Researcher: The target is an RNA 2',3'-cyclic phosphodiesterase from Stutzerimonas nosocomialis, possibly only one domain of it. Enzymes of this family act on RNA ends that carry a cyclic phosphate. The binder is a minibinder of 80 residues.
Target sequence: MSDPTLRLFFALPCPDPLRSVLSAWRDGLGLDGRPVAPANLHLTLAFLGSLPSTRLPQLRRIGAALQCHHRFELHLQRLEQWKHGLTVLMPDAPPQALLELQRDLGQRLVAQGLAQDNPDFRPHVTLFRQAAPIARHPQVSLRWPAERVVLCLSENLPGGVRYREMDSWPLPPETR
Starting binder: MSKKLEKFEITDSDGTKVKGEATLDGKKLKIKIEYKDSNGTRFSLTPIFDATDDTKKDIKEYVKQFKKLKDKLLDVVESN

Modelled complex:
Amino acid sequence: MSDPTLRLFFALPCPDPLRSVLSAWRDGLGLDGRPVAPANLHLTLAFLGSLPSTRLPQLRRIGAALQCHHRFELHLQRLEQWKHGLTVLMPDAPPQALLELQRDLGQRLVAQGLAQDNPDFRPHVTLFRQAAPIARHPQVSLRWPAERVVLCLSENLPGGVRYREMDSWPLPPETR
Amino acid sequence: MSKKLEKFEITDSDGTKVKGEATLDGKKLKIKIEYKDSNGTRFSLTPIFDATDDTKKDIKEYVKQFKKLKDKLLDVVESN
């Protein structure tokens, strides 16, 4: 009997109360493209691709180990368009806590053969795919609380791709 | 000089606070949305738009956008 494969990634989820507000602001830009569903808003830490479900215990052990990292605030203020109309919201300067979290996660994944090194991590939240060029870039400041790490499953559903949180690990507050 | 166009501030019975403000400062139309719940989860969203020469038309459009954001934020409060 073959084990099912799962399309997986680690992420910082969009806080639930922010999903509809951020989506409404984004939709107000009037941009022709494919908007990311509110339920799918996130910042990817590590993409794993398709893995057999037998790898889940290793992934869960890695997720739990990340709880030594404290929570932090993302300050997203740069709207960029990348190739093929990928339209993203980025920090000007990623917080050091984010970079340390992602580096630790990446090293743990590489050590287990679960991911490849990603030295060019560019933290971002995708708002649109395949969008038309923006003629007039809006200014925006979004303060987003990073309070937990999730392991997400990418599912193909009749209405499109849906990301489901399989596991969640809260990050402790900074003690000082 | 900044001019206040619209504003709201609401605290619900479980201590969740939401507030927003739309202002015009010169040609800058600023919308500021803030959320804080009793668990300490908080966010803010502050888009800023440069008005065109038709500033009155731009104000109407951005007040409509502000009201849409307010309605979404209140839906979140009411569904929690």
Where on the target does the binder sit?

Modeller: On a surface made of helix and strand. The target's helices offer D16, P17, L18, S20, V21, A24 and W25, which are largely nonpolar. Beside them runs a strand, Q139 to R143, then P145, with R136, P138 and E147 in loops. The binder lays its strand 4 along that target strand: S44, T46 and I48 pair backbone to backbone with R143, S141 and Q139. F43, L45 and P47 on the same strand, plus Y35 on strand 3, meet the target's helices, as do L69, K72, L73 and V76 from the binder's helix 1. The effects discussed here are what a structure prediction model expects, and real binding may turn out differently.

Researcher: The first round combines T41Y and S44W on strand 4 with T52Y in the loop after it. Does this trio hurt the binder's binding?

Modeller: Yes, it is predicted to hurt binding, by a large margin, so the baseline stays the starting design. There, T41 hydrogen-bonds to the target's E147, S44 pairs with R143 through its backbone, and T52 has no steady contact. With the three mutations the model no longer settles on a reliable placement, so the new contacts can't be read. Three bulky aromatic rings replacing small polar side chains may simply crowd the edge of the interface, but nothing here separates their effects.

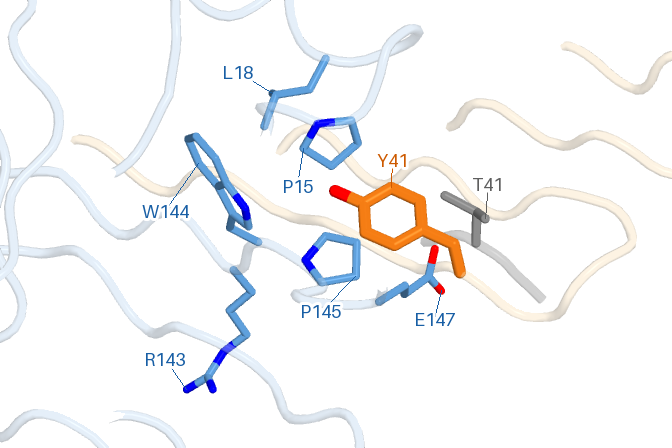
T41Y beside target residues P15, L18, R143, W144, P145 and E147, with the old side chain in gray, the new one in orange and the target in blue. Each close-up shows one of several predicted models, with close polar atoms joined by dashes; the text goes by what most predictions agree on, which may be fewer bonds.

Researcher: Next is D58E, on helix 1. Choose one label for it: beneficial, detrimental or neutral.

Modeller: Detrimental, by prediction, and the baseline is unchanged. D58 has no steady partner on the target. E58, one carbon longer, forms a salt bridge with R136 and touches G28, which looks attractive on paper. But the whole binder shifts in the model, and helix 1 loses ground: L69 and K72 leave A24, and L73 leaves V21. The likely reading is that one new charge pair doesn't repay the nonpolar contact lost.

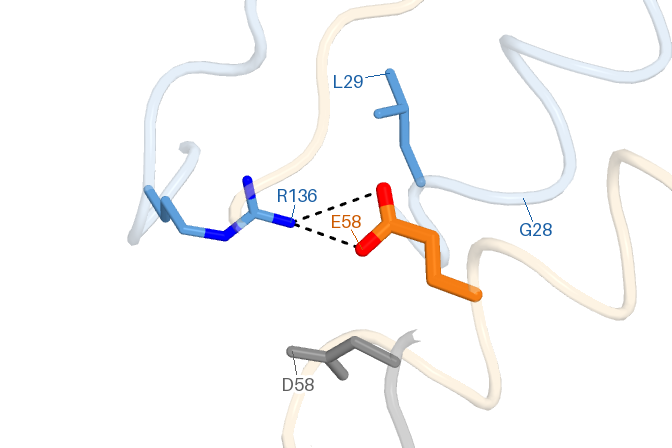
D58E near target residues G28, L29 and R136.

Researcher: The third round takes Y35M on strand 3, P47D on strand 4 and A51P in the following loop. Would ordering that set give me a better binder than the baseline?

Modeller: No, a much worse one is predicted, and the baseline holds. M35 keeps P17 and adds L18 and V21. D47 still lies against the target's W25 and gains a hydrogen bond to it, while position 51 has no steady contact before or after. The pose moves, though, and K72, L73 and V76 each lose a helix contact. An acidic group in place of a nonpolar one beside a tryptophan is a plausible cost, but the three mutations can't be told apart.

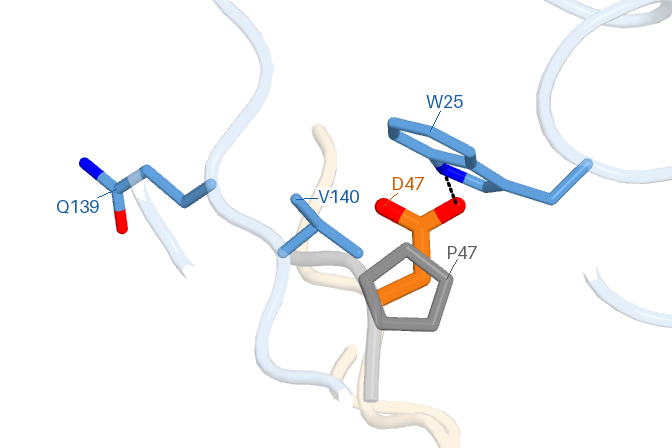
P47D near target residues W25, Q139 and V140.

Researcher: Position 47 again, with P47V alone. Does it hurt the binder's binding?

Modeller: No, it is predicted to help, so P47V is carried forward into the baseline. P47 rests on W25; V47 keeps that contact and also reaches P138. Valine stays nonpolar, as this patch seems to ask, and it generally suits a strand better than proline does, which may be part of the gain.

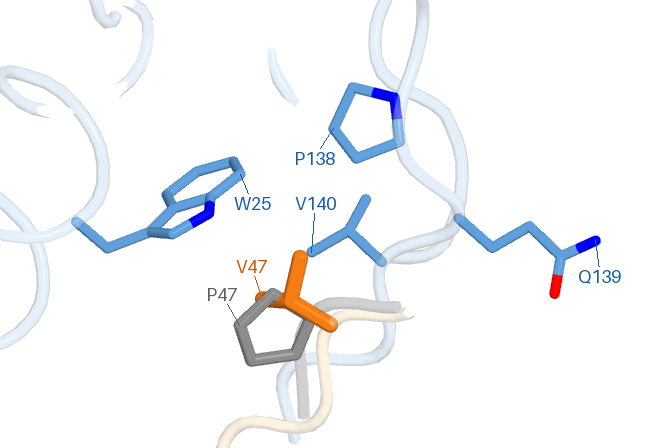
P47V near target residues W25, P138, Q139 and V140.

Researcher: Now F43Y, in the middle of the strand 4 contact. Beneficial, detrimental or neutral?

Modeller: Detrimental, with a large predicted loss; the baseline remains the V47 design. F43 sits against P17, L18 and V21. Y43 keeps P17 and L18, gives up V21, and picks up P15 and P145. So the number of neighbors is not the problem. The added hydroxyl is polar, and placing it among nonpolar residues is a probable cost.

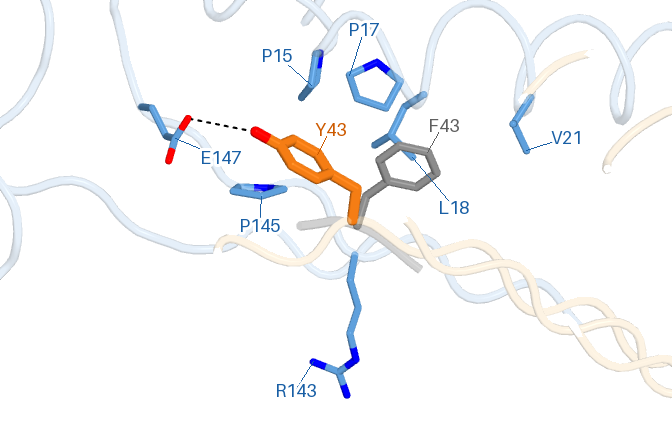
F43Y near target residues P15, P17, L18, V21, R143, P145 and E147.

Researcher: The next round is L45F on strand 4 with Q65M and L73F on helix 1. Is that a better binder to order than the baseline?

Modeller: No, a worse binder is predicted, and the baseline stays. F45 keeps W25 and L142 and adds V140. M65 rests on G28, where Q65 makes only loose contact with W25 and G28. F73 holds on to V21, but F43 and K72 both let go of it. Two larger rings may push neighbors aside around V21, though the combination doesn't show which mutation matters.

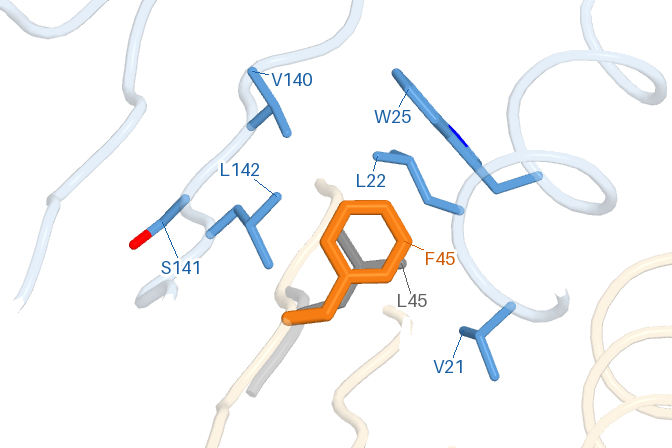
L45F near target residues V21, L22, W25, V140, S141 and L142.

Researcher: F49Q, near the end of strand 4. Does it hurt binding?

Modeller: No, predicted binding is essentially unchanged, and the baseline is kept. F49 lies against R136; Q49 only grazes R136 and P138, and V47 loses P138 as well. Since these losses cost nothing visible, the ring at 49 probably contributes little to the interface.

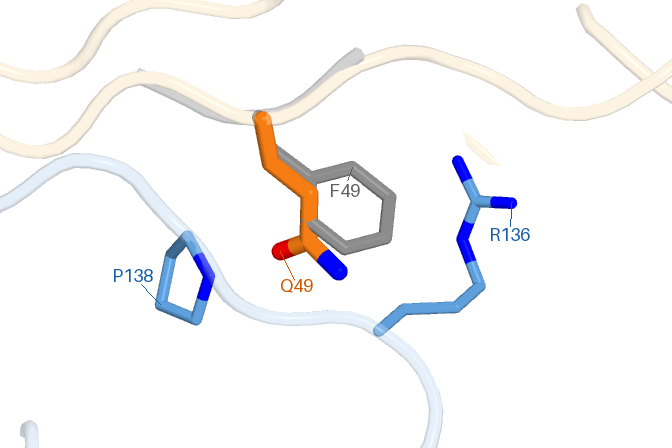
F49Q near target residues R136 and P138.

Researcher: Then three on strand 4 together: F43M, L45I and F49Y. Which label fits?

Modeller: Detrimental, as the model sees it, and the baseline stands. M43 swaps V21 for P15, D16 and P145 while keeping P17 and L18. I45 retains W25 and L142 and adds V140. Y49 leaves R136, hydrogen-bonds to W25 and touches P138. Across on helix 1, K72 loses S20 and V21. The strand gains contacts and the design still drops, so the contacts don't explain the result, and no single mutation can be blamed.

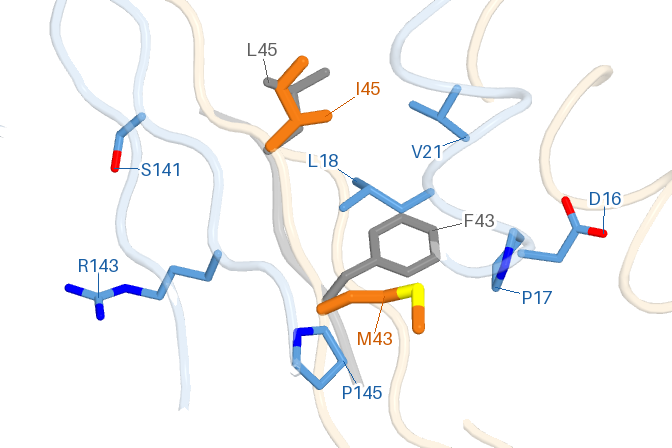
F43M and L45I near target residues D16, P17, L18, V21, S141, R143 and P145.

Researcher: I33H on strand 3 joins F49M and D50S on strand 4. Would that give me a better binder?

Modeller: No, a far worse one is expected, so the baseline doesn't move. I33 only brushes V21, and H33 sits firmly against it. M49 drops R136 for a loose touch on P138, and S50 loses the hydrogen bond that the backbone of D50 makes to R136. The pose also shifts, with F43 leaving V21 and L69 leaving A24. Histidine is more polar than isoleucine and may suit this nonpolar neighborhood poorly, but the mutations come as a set.

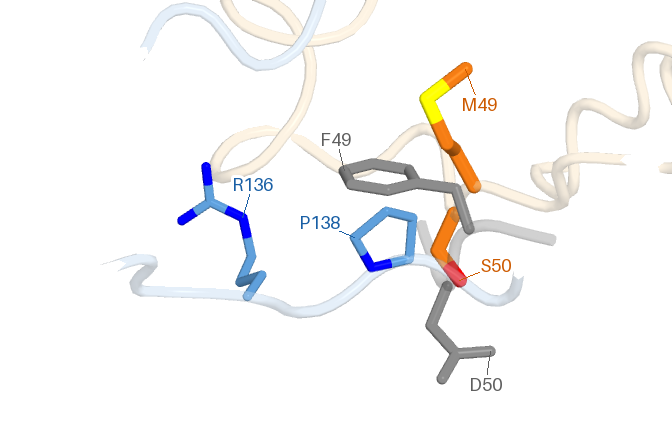
F49M and D50S near target residues R136 and P138.

Researcher: T52I, in the loop after strand 4. Does it hurt the binder's binding?

Modeller: Yes, a plain loss is predicted, and the baseline is retained. T52 makes only marginal contact with R136, and I52 makes no steady contact at all. Losing so little at the interface doesn't account for the drop, so the cause stays open.

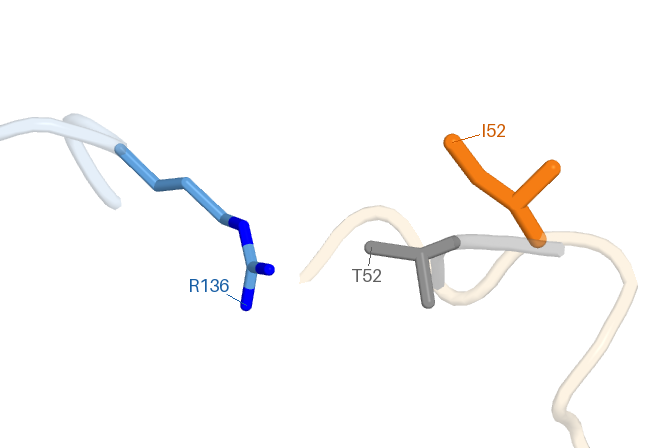
T52I near target residue R136.

Researcher: Next, Y35F on strand 3 with S44V and D50Q on strand 4. Pick a label.

Modeller: Detrimental, and by a wide predicted margin; the baseline is unchanged. F35 keeps P17 and adds V21. V44 still pairs with R143, and Q50 still bonds to R136, both through the backbone. The losses are elsewhere: F43 leaves V21, L69 leaves W25 and K72 leaves S20. A weaker hold by helix 1 could be part of it, but the contacts alone hardly explain so large a fall.

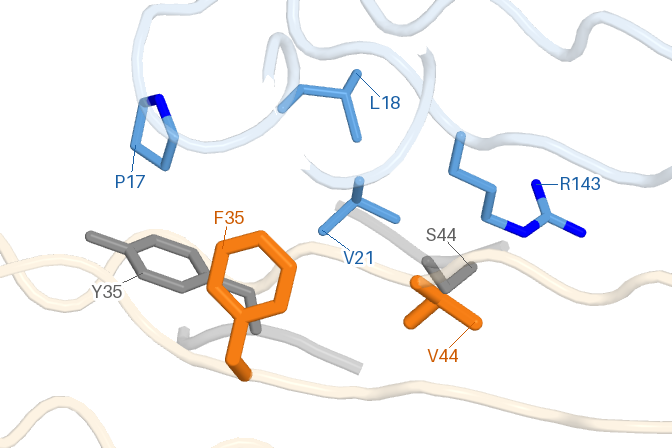
S44V and Y35F near target residues P17, L18, V21 and R143.

Researcher: D58E comes back, this time on the baseline with V47. Is it a better binder to order?

Modeller: No, an equivalent one by prediction, so the baseline stays. D58 touches R136 only lightly here, and E58 forms a salt bridge with it. This time the other contacts hold. The opposite charges pair as expected, yet the gain doesn't register, perhaps because a salt bridge exposed to water often adds little.

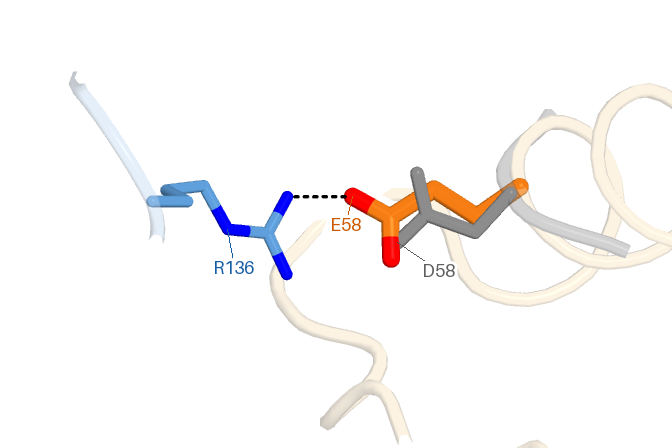
D58E near target residue R136.

Researcher: D50N, at the end of strand 4. Does it hurt binding?

Modeller: No, binding is predicted to be essentially the same, and the baseline is kept. The backbone hydrogen bond from D50 to R136 fades to a light touch from N50, and V47 loses P138. Neither contact seems to carry much weight.

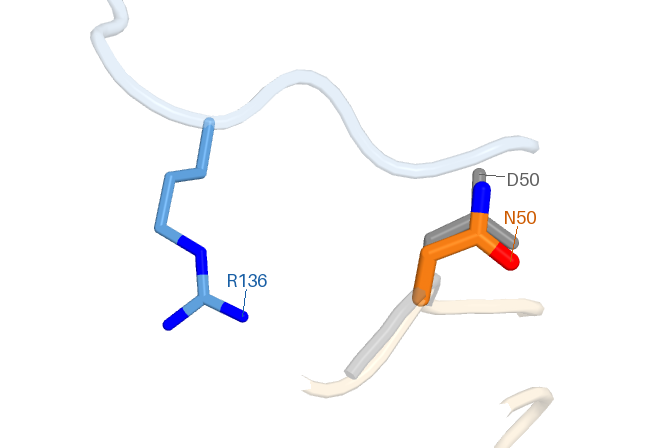
D50N near target residue R136.

Researcher: The following round pairs Y35R on strand 3 with D58Q and K72L on helix 1. Beneficial, detrimental or neutral?

Modeller: Detrimental, with a large predicted loss, and the baseline holds. R35 still covers P17. Q58 has no steady contact, whereas D58 grazes R136. K72 lies along S20 and V21, while L72 only skims S20 and A24. Swapping an aromatic ring for a charged chain beside a proline may cost something, as may the weaker contact at 72, but the shares can't be assigned.

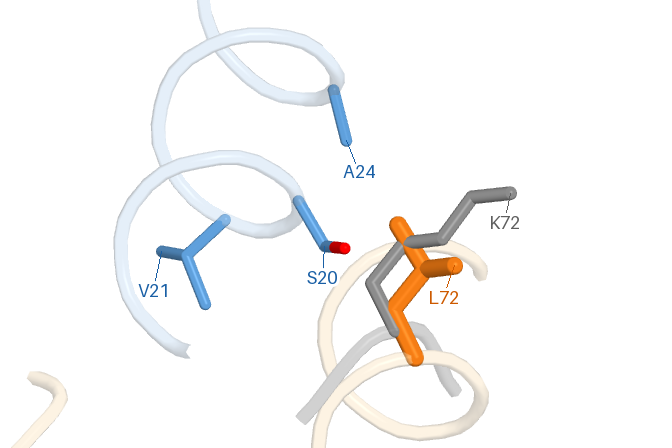
K72L near target residues S20, V21 and A24.

Researcher: Now D50K on strand 4 with Q65L and V76Y on helix 1. Would ordering this trio give me a better binder?

Modeller: Yes, a better binder is predicted, and all three mutations join V47 in the baseline. K50 trades the backbone bond to R136 for a light touch. L65 settles against W25, which Q65 only grazes. Y76 keeps P17, where V76 sits, and adds D16. K68 also gains A24, while V47 loses P138 and K72 loses V21. More nonpolar and aromatic surface on helix 1 is the likely source of the gain, though no variant isolates it.

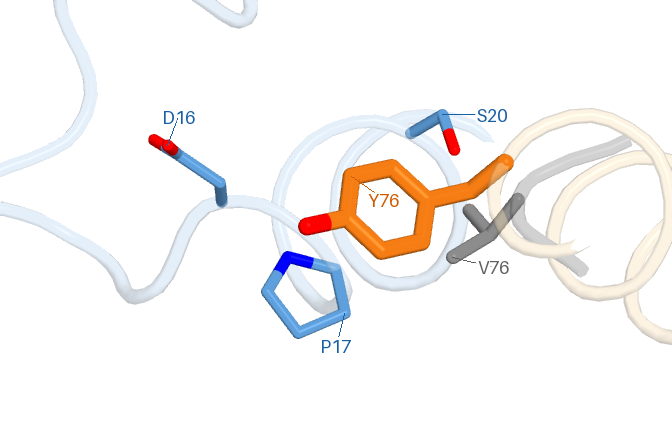
V76Y near target residues D16, P17 and S20.

Researcher: I48T, on strand 4. Does it hurt the binder's binding?

Modeller: No, predicted binding is essentially unchanged, and the baseline stays as it is. I48 pairs with Q139 through its backbone, and T48 does the same. The side chain changes while the pairing survives, which probably explains the tie.

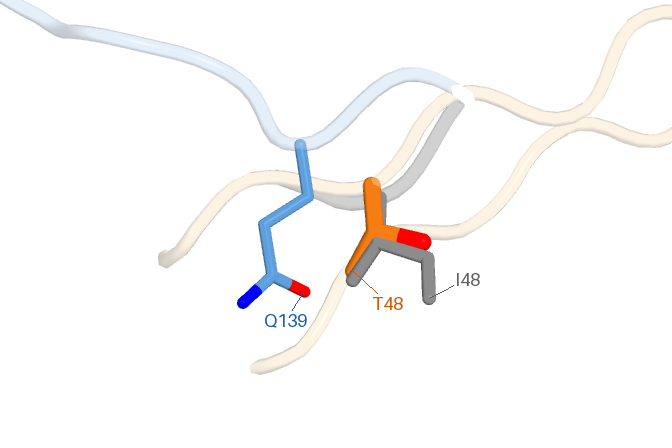
I48T near target residue Q139.

Researcher: Which design stands at the end, and what does it carry?

Modeller: The baseline from the D50K, Q65L and V76Y round, which also holds P47V. It is predicted to be far better than the starting design, with a confidently modelled interface.
Final binder: MSKKLEKFEITDSDGTKVKGEATLDGKKLKIKIEYKDSNGTRFSLTVIFKATDDTKKDIKEYVKLFKKLKDKLLDYVESN

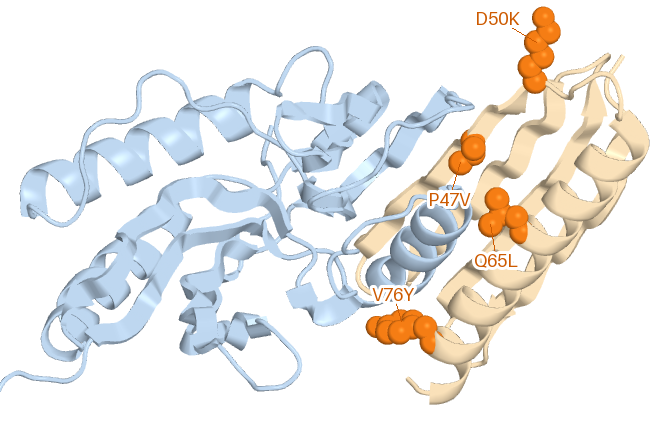
The whole final complex, target in pale blue and binder in pale orange, with the side chains that differ from the start as orange spheres.

Researcher: So what does this target want from a binder?

Modeller: The predictions favor a strand laid along the target's Q139 to R143, with 44, 46 and 48 pairing through their backbones. The side chain at 48 can vary, since threonine matches isoleucine there. Between them, 43, 45 and 47 should be nonpolar. Phenylalanine is the best choice seen at 43: tyrosine alone is much worse, and methionine appears only in a losing set. Leucine at 45 also outlasts its alternatives, though those were never tested alone. Valine at 47 beats proline over W25.

From helix 1, the predictions favor leucines at 65, 69 and 73 against V21, A24 and W25, lysine at 72 beside S20, and tyrosine at 76 against D16 and P17. The cases for L65 and Y76 rest on a shared round. On strand 3, Y35 covers P17, and every set that replaces it loses heavily, again without isolating it. T41 keeps its hydrogen bond to E147.

Around R136 the demands are looser. Glutamine at 49 and asparagine at 50 are neutral, and lysine at 50 sits in a winning set. At 58 an acid can pair with R136: aspartate does so in the final design, while glutamate is worse on the start and neutral with V47.

What to avoid, on these predictions, is a polar group added at 43, isoleucine at 52, and any mutation judged only by the contact it gains. Several rounds add contacts and still lose.